Student: The target is the addiction module toxin RelE, from Bacillales: MSQDRYKIRFDKKAQREYDKLDGSVKGHVNKGLAKLRIRADTLGKELENKRNMKLHGCKELKFKGSGIRVIYRITGRTEDELEIVMILGVGDRDEDKAFKDASNRLADFLKNLEN
The starting antibody Fv, with each chain numbered sequentially, is: VH: EVKLHQSGAELVNPGASVKISCKAPGYTYLFDAWEWVKQRPGHGLEWIGEILPKVGLINYNEKFKDKATFTADTSSNTAYMQLSSLTSDDSAVYYCAKGLVKYWGQGTTVTVSS VL: DIELTQSPSSMYASLGERVTITCKASQDIYKNVNWFQQKPGKSPKTLIYHATKLADGVPSRFSGSGSGQDYSLIISSLEFEDMGIYYCLQLGDDPWTFGGGTKLELK

Here is the predicted structure of the unmutated complex.
Amino acid sequence: MSQDRYKIRFDKKAQREYDKLDGSVKGHVNKGLAKLRIRADTLGKELENKRNMKLHGCKELKFKGSGIRVIYRITGRTEDELEIVMILGVGDRDEDKAFKDASNRLADFLKNLEN
Amino acid sequence: EVKLHQSGAELVNPGASVKISCKAPGYTYLFDAWEWVKQRPGHGLEWIGEILPKVGLINYNEKFKDKATFTADTSSNTAYMQLSSLTSDDSAVYYCAKGLVKYWGQGTTVTVSS
Amino acid sequence: DIELTQSPSSMYASLGERVTITCKASQDIYKNVNWFQQKPGKSPKTLIYHATKLADGVPSRFSGSGSGQDYSLIISSLEFEDMGIYYCLQLGDDPWTFGGGTKLELK
């Protein structure tokens, strides 16, 4: 059993944001996402809560050159005991929209966890 | 026990293309990724890249991004690697793998004739 | 690219000997190391994954250790069937890279 291997899943809205990426930008993001399968716990930068944005426990990958950020959280487990990396947002670094969207999506996910 | 079955040996002309298949048992859907590895006599092993069909990711080693193309058919648990514009440097044994290179296929020998 | 320096490149050892093969990475790879055995004409066989975990069906005389940049494969008591070439692989960073191999020959 590998306790330090991760399975990537996308929030529905984050998936659409990812799908809009094109060319070499998507290629660089793909390399970062692939690394998360292996070492999500050590790779990204820890995020802190900001005002009304609850990002505690989330991490970000930042892609220089493009300004793209990937916001994710390690949460839950699959049937095969892999930890889940939930991709909560894929967006431009020039706006706090990515952080706000990720915070809202995390809140929705947490509300549905016990259903 | 996971067993990956690859397509048979290929003898091809320079400039041609070849497509190698790799089939896994149905229960190996737990391992989304398919990895590809090249081995030439005397040159060791090289990671070509990977495809994660369910997530929709393809990640090529930059060295092979213009040589290899990955596809997959999830309904048949089969992954494919196409090698294009073949030269003698492409003569090698090619392996598929799953589970972060934990399980290996039997290998497919590609020979590019002169 | 992460360089993996595997040592020794070849060695002779006697039956029953303890054998140690090392793999040093140019940077931290967070225990993301696999070890493989390859016999002539065969595909690689995974021995150890994630630095220390024994693959299914692999004899307990094989073990792995290490952290950070330094990793080892250990055969506690060499057997005749252990002859072959051993490789390490790092998958801590892209591109994934293999060590150069260690040819293990019996005296």
């Amino acid at each position: 059993m590998s306790q330090d291997r991760y399975k990537i899943r996308f929030d529905k809205k984050a998936q659409r944001e990812y799908d809009k990426l094109d060319g070499s930008v998507k290629g660089h993001v793909n390399k970062g996402l692939a690394k998360l399968r292996i070492r999500a716990d050590t790779l990204g930068k820890e995020l802190e809560n900001k005002r009304n944005m609850k990002l505690h426990g989330c991490k970000e990958l930042k892609f220089k050159g493009s300004g793209i950020r990937v916001i994710y959280r390690i949460t839950g487990r699959t049937e095969d005991e892999l930890e889940i990396v939930m991709i909560l947002g894929v967006g431009d670094r020039d706006e706090d929209k990515a952080f706000k969207d990720a915070s809202n999506r995390l809140a929705d996910f947490l509300k549905n966890l016990e259903n | 026990e996971v067993k990956l079955h690859q397509s048979g040996a290929e003898l091809v002309n320079p400039g041609a293309s070849v497509k190698i298949s790799c089939k896994a048992p149905g229960y190996t859907y737990l391992f989304d990724a398919w990895e590809w590895v090249k081995q030439r006599p005397g040159h060791g092993l090289e990671w070509i890249g990977e495809i994660l069909p369910k997530v929709g990711l393809i990640n090529y080693n930059e060295k092979f991004k213009d040589k290899a193309t990955f596809t997959a058919d999830t309904s048949s648990n089969t992954a494919y690697m196409q090698l294009s514009s073949l030269t003698s440097d492409d003569s090698a044994v090619y392996y598929c793998a799953k589970g972060l290179v934990k399980y290996w296929g039997q290998g497919t020998t590609v020979t590019v004739s002169s | 690219d992460i360089e993996l320096t595997q040592s020794p490149s070849s060695m002779y050892a006697s039956l029953g000997e303890r054998v140690t093969i090392t793999c040093k990475a140019s940077q931290d790879i967070y225990k993301n190391v696999n070890w493989f055995q390859q016999k002539p004409g065969k595909s690689p066989k995974t021995l150890i994954y994630h630095a220390t975990k024994l693959a299914d069906g692999v004899p307990s005389r094989f073990s792995g250790s290490g952290s950070g940049q330094d990793y080892s494969l250990i055969i506690s008591s060499l057997e005749f069937e252990d002859m072959g070439i051993y490789y390490c692989l790092q998958l801590g960073d892209d591109p994934w890279t293999f060590g150069g191999g260690t040819k293990l020959e019996l005296k």

Tutor: All structures and outcomes here are computed predictions, with no laboratory measurement behind them.

Student: Would heavy-chain V55→G + light-chain D93→W make a stronger or a weaker candidate?

Tutor: Weaker, by the prediction. V55 rests against target I8 and F10, and D93 forms a salt bridge with target K35. Glycine removes a hydrophobic side chain and tryptophan removes a charge. This design cannot be placed reliably on the target, and either change could be responsible.

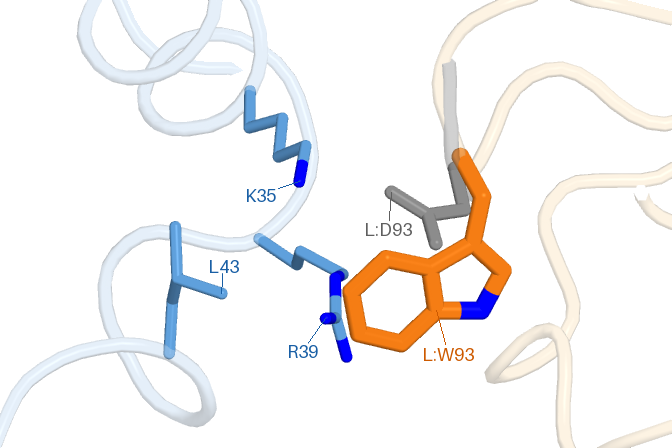
Light-chain D93→W on the earlier pose near target K35, R39 and L43, with the old side chain gray, the new one orange and the target blue. The close-ups each come from a single predicted structure, whose polar contacts are dashed; the text follows the consensus of the predictions, so the two can differ.

Student: Which way does predicted affinity move with heavy-chain L100→Y?

Tutor: Downward. L100, in CDR-H3, lies against target R5 and I38. With tyrosine no dependable pose emerges; perhaps the larger, rigid ring fits that space poorly.

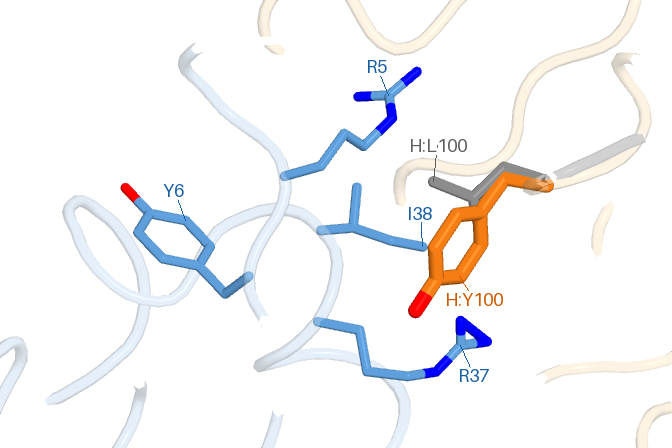
Heavy-chain L100→Y on the earlier pose, with target R5, Y6, R37 and I38.

Student: In short, what is the expected effect of light-chain D94→T?

Tutor: It is expected to enhance binding. D94, in CDR-L3, has a salt bridge to target K31, whereas threonine only grazes target K31 and A34. Heavy-chain N59 and Y60 also lose hydrogen bonds to that lysine, so the contacts do not explain the gain. This design becomes the baseline.

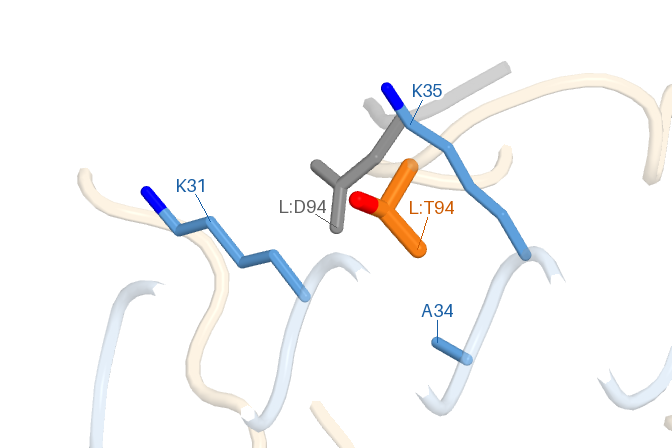
Light-chain D94→T beside target K31, A34 and K35.

Student: Does light-chain N32→A lose predicted affinity?

Tutor: No, it gains. N32, in CDR-L1, presses against target I38, which alanine hardly reaches. A polar amide may be a poor neighbour for that hydrophobic side chain. A32 joins the baseline.

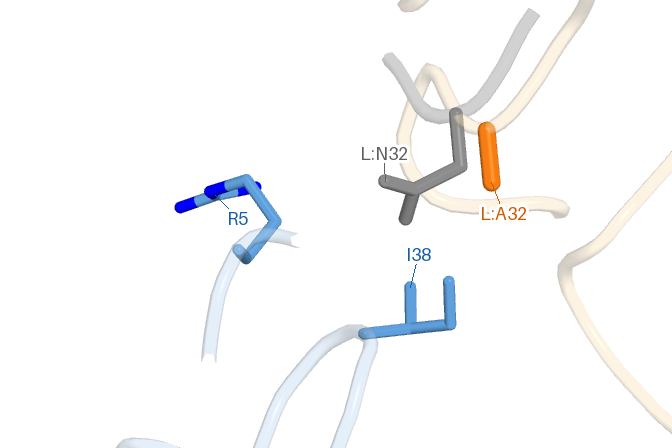
Light-chain N32→A beside target R5 and I38.

Student: Is it true that light-chain D93→Y would leave binding unaffected?

Tutor: No, predicted binding drops. The salt bridge to target K35 gives way to a faint contact with target R39, and the antibody shifts. Heavy-chain F31 picks up target I8, L33 and A34, while heavy-chain V55 leaves target F10 and heavy-chain L57 leaves target N30 and L33. The acid may help hold the pose.

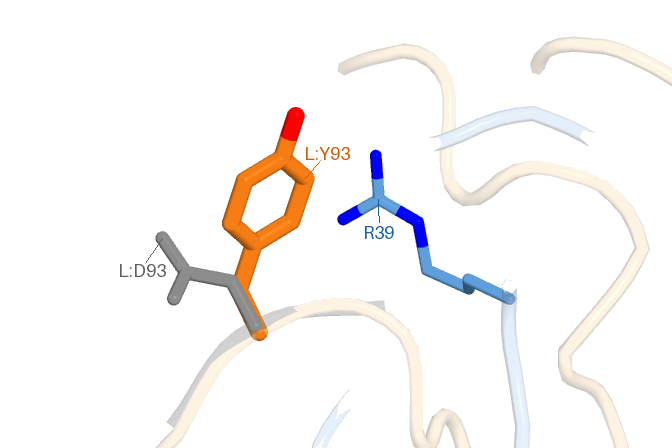
Light-chain D93→Y near target R39, with the old binder laid onto the new pose.

Student: Is heavy-chain E50→K a stronger or a weaker candidate?

Tutor: Much weaker, as modelled. E50, in CDR-H2, forms a salt bridge with target R37. Lysine would put a positive charge beside that arginine, which probably explains why no reliable pose is found.

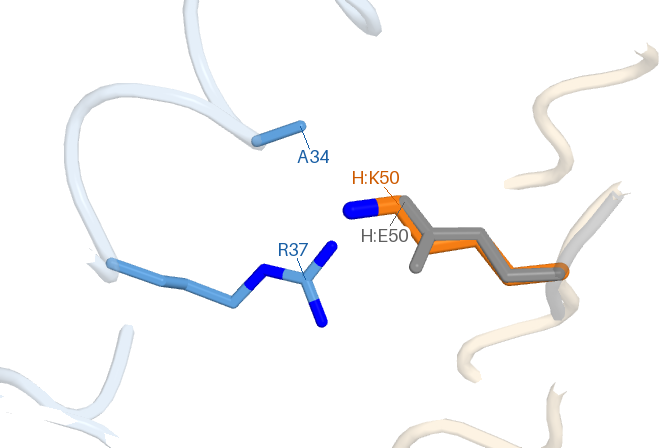
Heavy-chain E50→K on the earlier pose, with target A34 and R37.

Student: Where does affinity go with light-chain D93→W alone?

Tutor: Downward, in the prediction. Like tyrosine, tryptophan gives up target K35 and just brushes target R39. The pose moves again, separating heavy-chain V55 from target F10 and heavy-chain L57 from target L33. This change could account for the first design's loss, though heavy-chain V55→G remains untested alone.

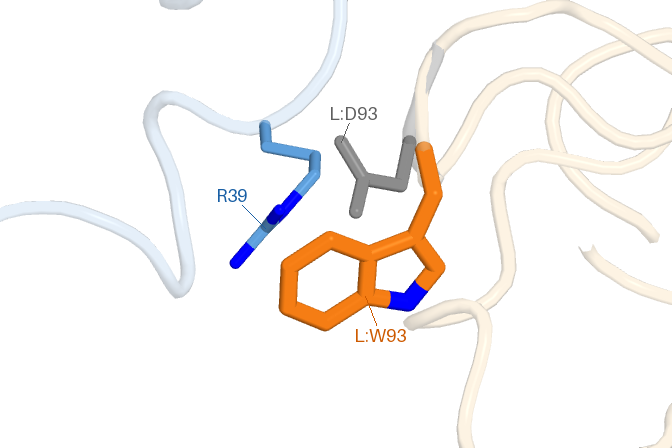
Light-chain D93→W near target R39, with the old binder laid onto the new pose.

Student: What should I expect from heavy-chain E50→D + light-chain H50→Q?

Tutor: Essentially no effect on predicted binding. The shorter aspartate keeps the salt bridge to target R37, suggesting that charge matters more than length there. In CDR-L2, glutamine only skims target R5, which histidine lay against. The baseline stays.

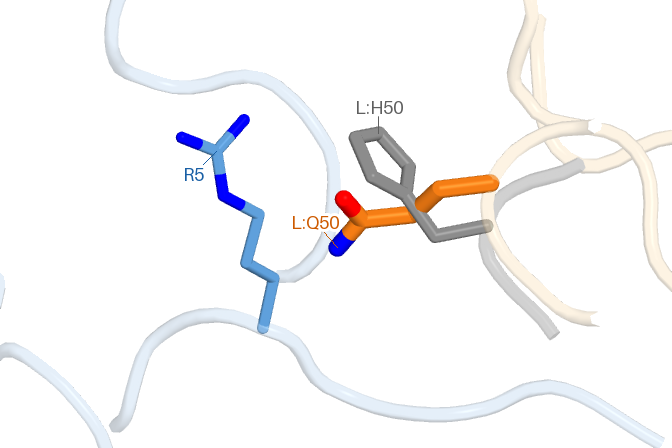
Light-chain H50→Q near target R5, with the old binder laid onto the new pose.

Student: Does heavy-chain L57→Q lose affinity?

Tutor: Yes, a large loss is predicted. L57, in CDR-H2, covers target N30 and L33; glutamine keeps only N30. The pose shifts, heavy-chain V55 leaves target F10, and heavy-chain I58 and N59 lose hydrogen bonds to target N30. The leucine-to-leucine contact seems to steady this loop in a way a polar amide cannot.

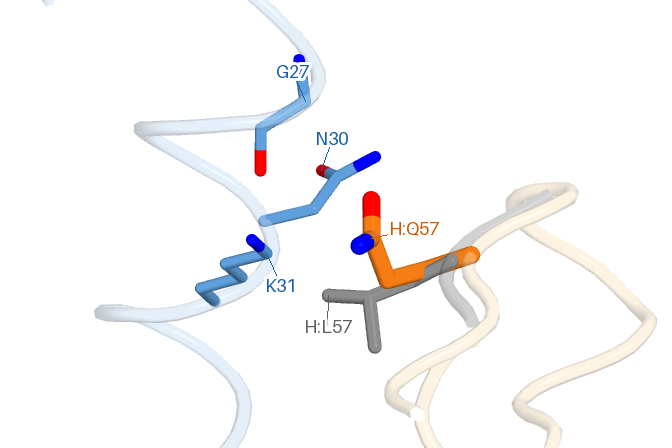
Heavy-chain L57→Q near target G27, N30 and K31, with the old binder laid onto the new pose.

Student: Would heavy-chain K102→L + light-chain A55→L leave binding unaffected?

Tutor: No, predicted binding rises. In CDR-H3, K102 touches target Q3, and leucine reaches both S2 and Q3 at the target's N-terminus. Light-chain position 55 has no consistent target contact before or after. Heavy-chain Y29 gains a hydrogen bond to target E79, and heavy-chain L30 settles against target E79 and D80, although some contacts with target N30 and K31 go. Neither change is isolated, and both enter the baseline.

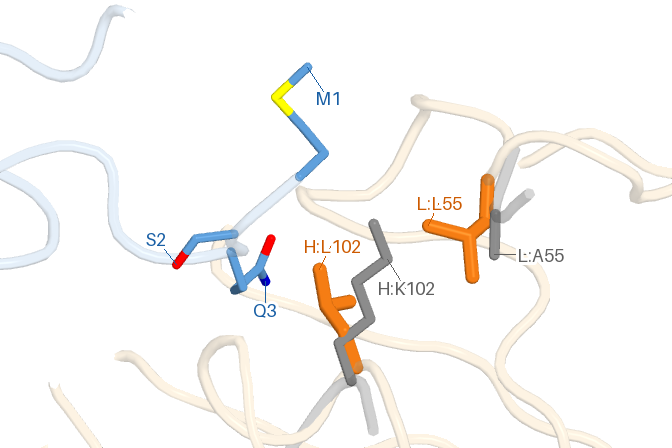
Heavy-chain K102→L + light-chain A55→L, with target M1, S2 and Q3.

Student: Is light-chain D93→E + W96→Y stronger or weaker?

Tutor: Neither; it is modelled as about equivalent. In the baseline, D93 now pairs with target K31 and rests against K35; glutamate makes its salt bridge with K35 instead. W96 sits on target A34, while the smaller tyrosine only grazes target A34 and R37. Retaining an acid near the lysines may be why this pair is tolerated. The baseline is unchanged.

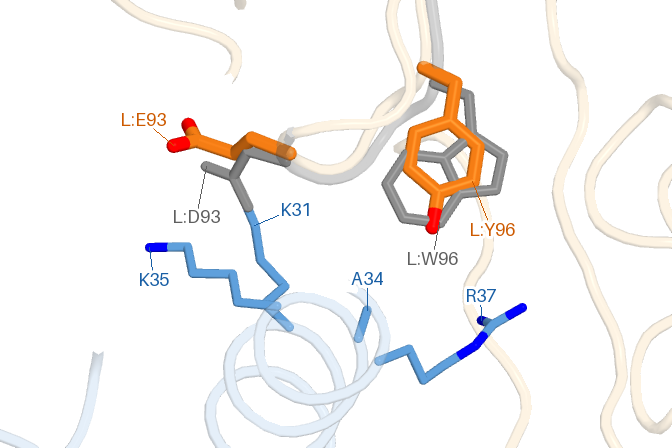
Light-chain D93→E + W96→Y beside target K31, A34, K35 and R37.

Student: Which way does predicted affinity move with light-chain L91→S + W96→Y?

Tutor: Upward. In CDR-L3, L91 leans on target Q3, while serine makes only slight contact with target Q3 and I38. Tyrosine again loosens the contact with target A34. Heavy-chain G99 gains a backbone hydrogen bond to target S2, and heavy-chain V55 one to target Q15, though light-chain N34 loses its hydrogen bond to target Q3. Smaller side chains may give the target's N-terminus room to settle, but neither is tested alone. Both join the baseline.

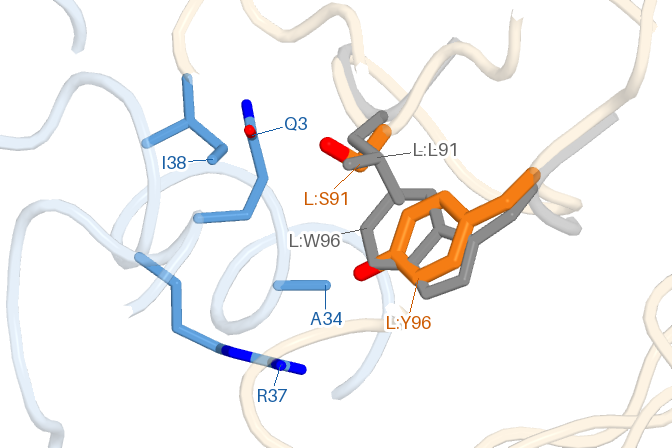
Light-chain L91→S + W96→Y beside target Q3, A34, R37 and I38.

Student: What is the expected effect of heavy-chain F31→R?

Tutor: It is expected to diminish binding. F31, in CDR-H1, lies against target M1 and S2. Arginine keeps S2, reaches target L82 and forms a salt bridge with target D80, but leaves M1. Two other salt bridges disappear: heavy-chain D32 to target R9, and heavy-chain E35 to target R37. The new pairing apparently does not repay those losses.

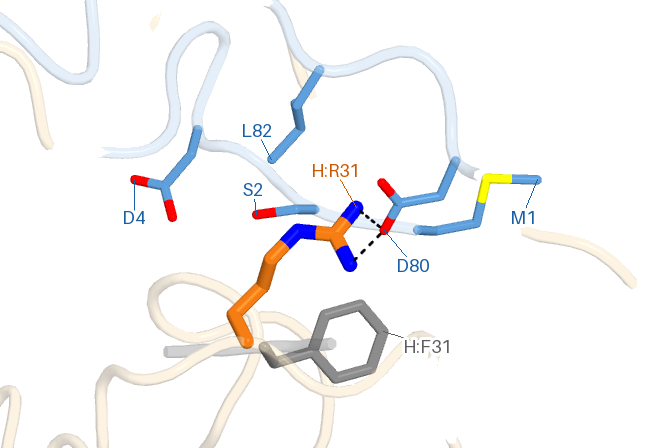
Heavy-chain F31→R beside target M1, S2, D4, D80 and L82.

Student: Does light-chain N34→Q + S91→D lose affinity?

Tutor: Yes, predicted affinity falls sharply. N34 sits against target Q3, and S91 lightly touches target Q3 and I38. The new design has no trustworthy pose. A longer amide could crowd this spot, or the acid could be buried without a partner; the pair cannot tell us which.

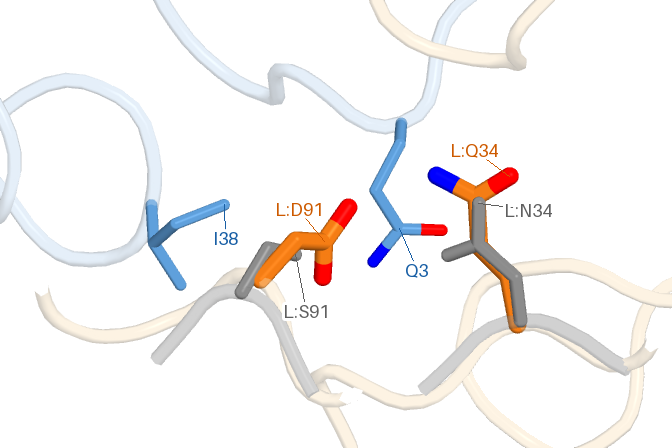
Light-chain N34→Q + S91→D on the earlier pose, with target Q3 and I38.

Student: Is it true that heavy-chain L30→V + K54→N would leave binding unaffected?

Tutor: Yes, predicted binding is essentially the same. Valine keeps L30's backbone hydrogen bond to target K7 but loses its contacts with target E79 and D80. Asparagine removes K54's positive charge from beside target R9 and makes no lasting contact itself. Light-chain D93 also loses its salt bridge to target K31. Relief of repulsion may offset the losses. The baseline stays.

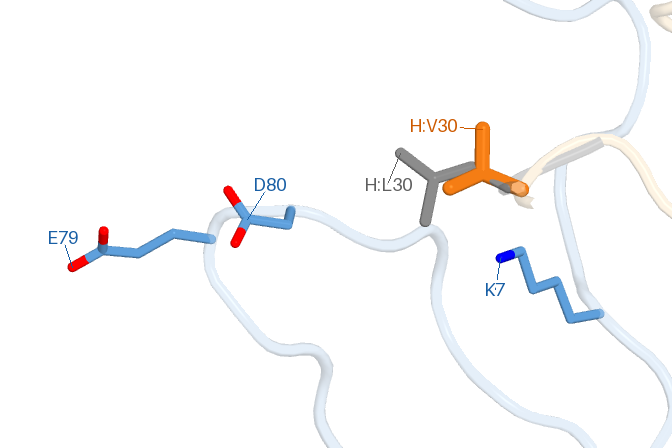
Heavy-chain L30→V beside target K7, E79 and D80.

Student: Which design is best overall?

Tutor: The one carrying heavy-chain K102→L with light-chain N32→A + A55→L + L91→S + D94→T + W96→Y. It has a confidently modelled interface and is predicted to bind far better than the start: VH: EVKLHQSGAELVNPGASVKISCKAPGYTYLFDAWEWVKQRPGHGLEWIGEILPKVGLINYNEKFKDKATFTADTSSNTAYMQLSSLTSDDSAVYYCAKGLVLYWGQGTTVTVSS VL: DIELTQSPSSMYASLGERVTITCKASQDIYKAVNWFQQKPGKSPKTLIYHATKLLDGVPSRFSGSGSGQDYSLIISSLEFEDMGIYYCLQSGDTPYTFGGGTKLELK

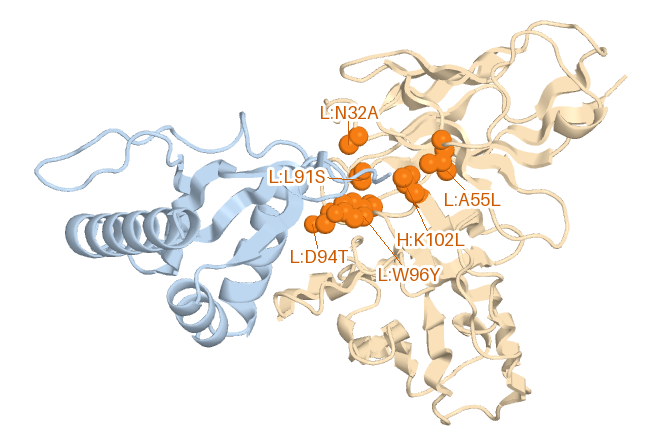
The final complex, with the target pale blue, the binder pale orange and side chains that differ from the start as orange spheres.

Student: What does this target want from a binder?

Tutor: The predictions favor acids facing its basic helix: glutamate or aspartate at heavy-chain 50 for target R37, supported by heavy-chain E35, and an acid at light-chain 93 near target K31 and K35. Not every salt bridge helps, since threonine is preferred to aspartate at light-chain 94.

They also favor hydrophobic side chains in the heavy chain: L57 on target L33, F31 on target M1, and leucine rather than tyrosine at 100. Alanine suits light-chain 32, beside target I38. Around the target's N-terminus, heavy-chain L102 and a small light-chain S91 look useful, though each arrives with a partner change.

Avoid lysine at heavy-chain 50, glutamine at heavy-chain 57, arginine at heavy-chain 31, large aromatics at light-chain 93, and light-chain Q34 together with D91.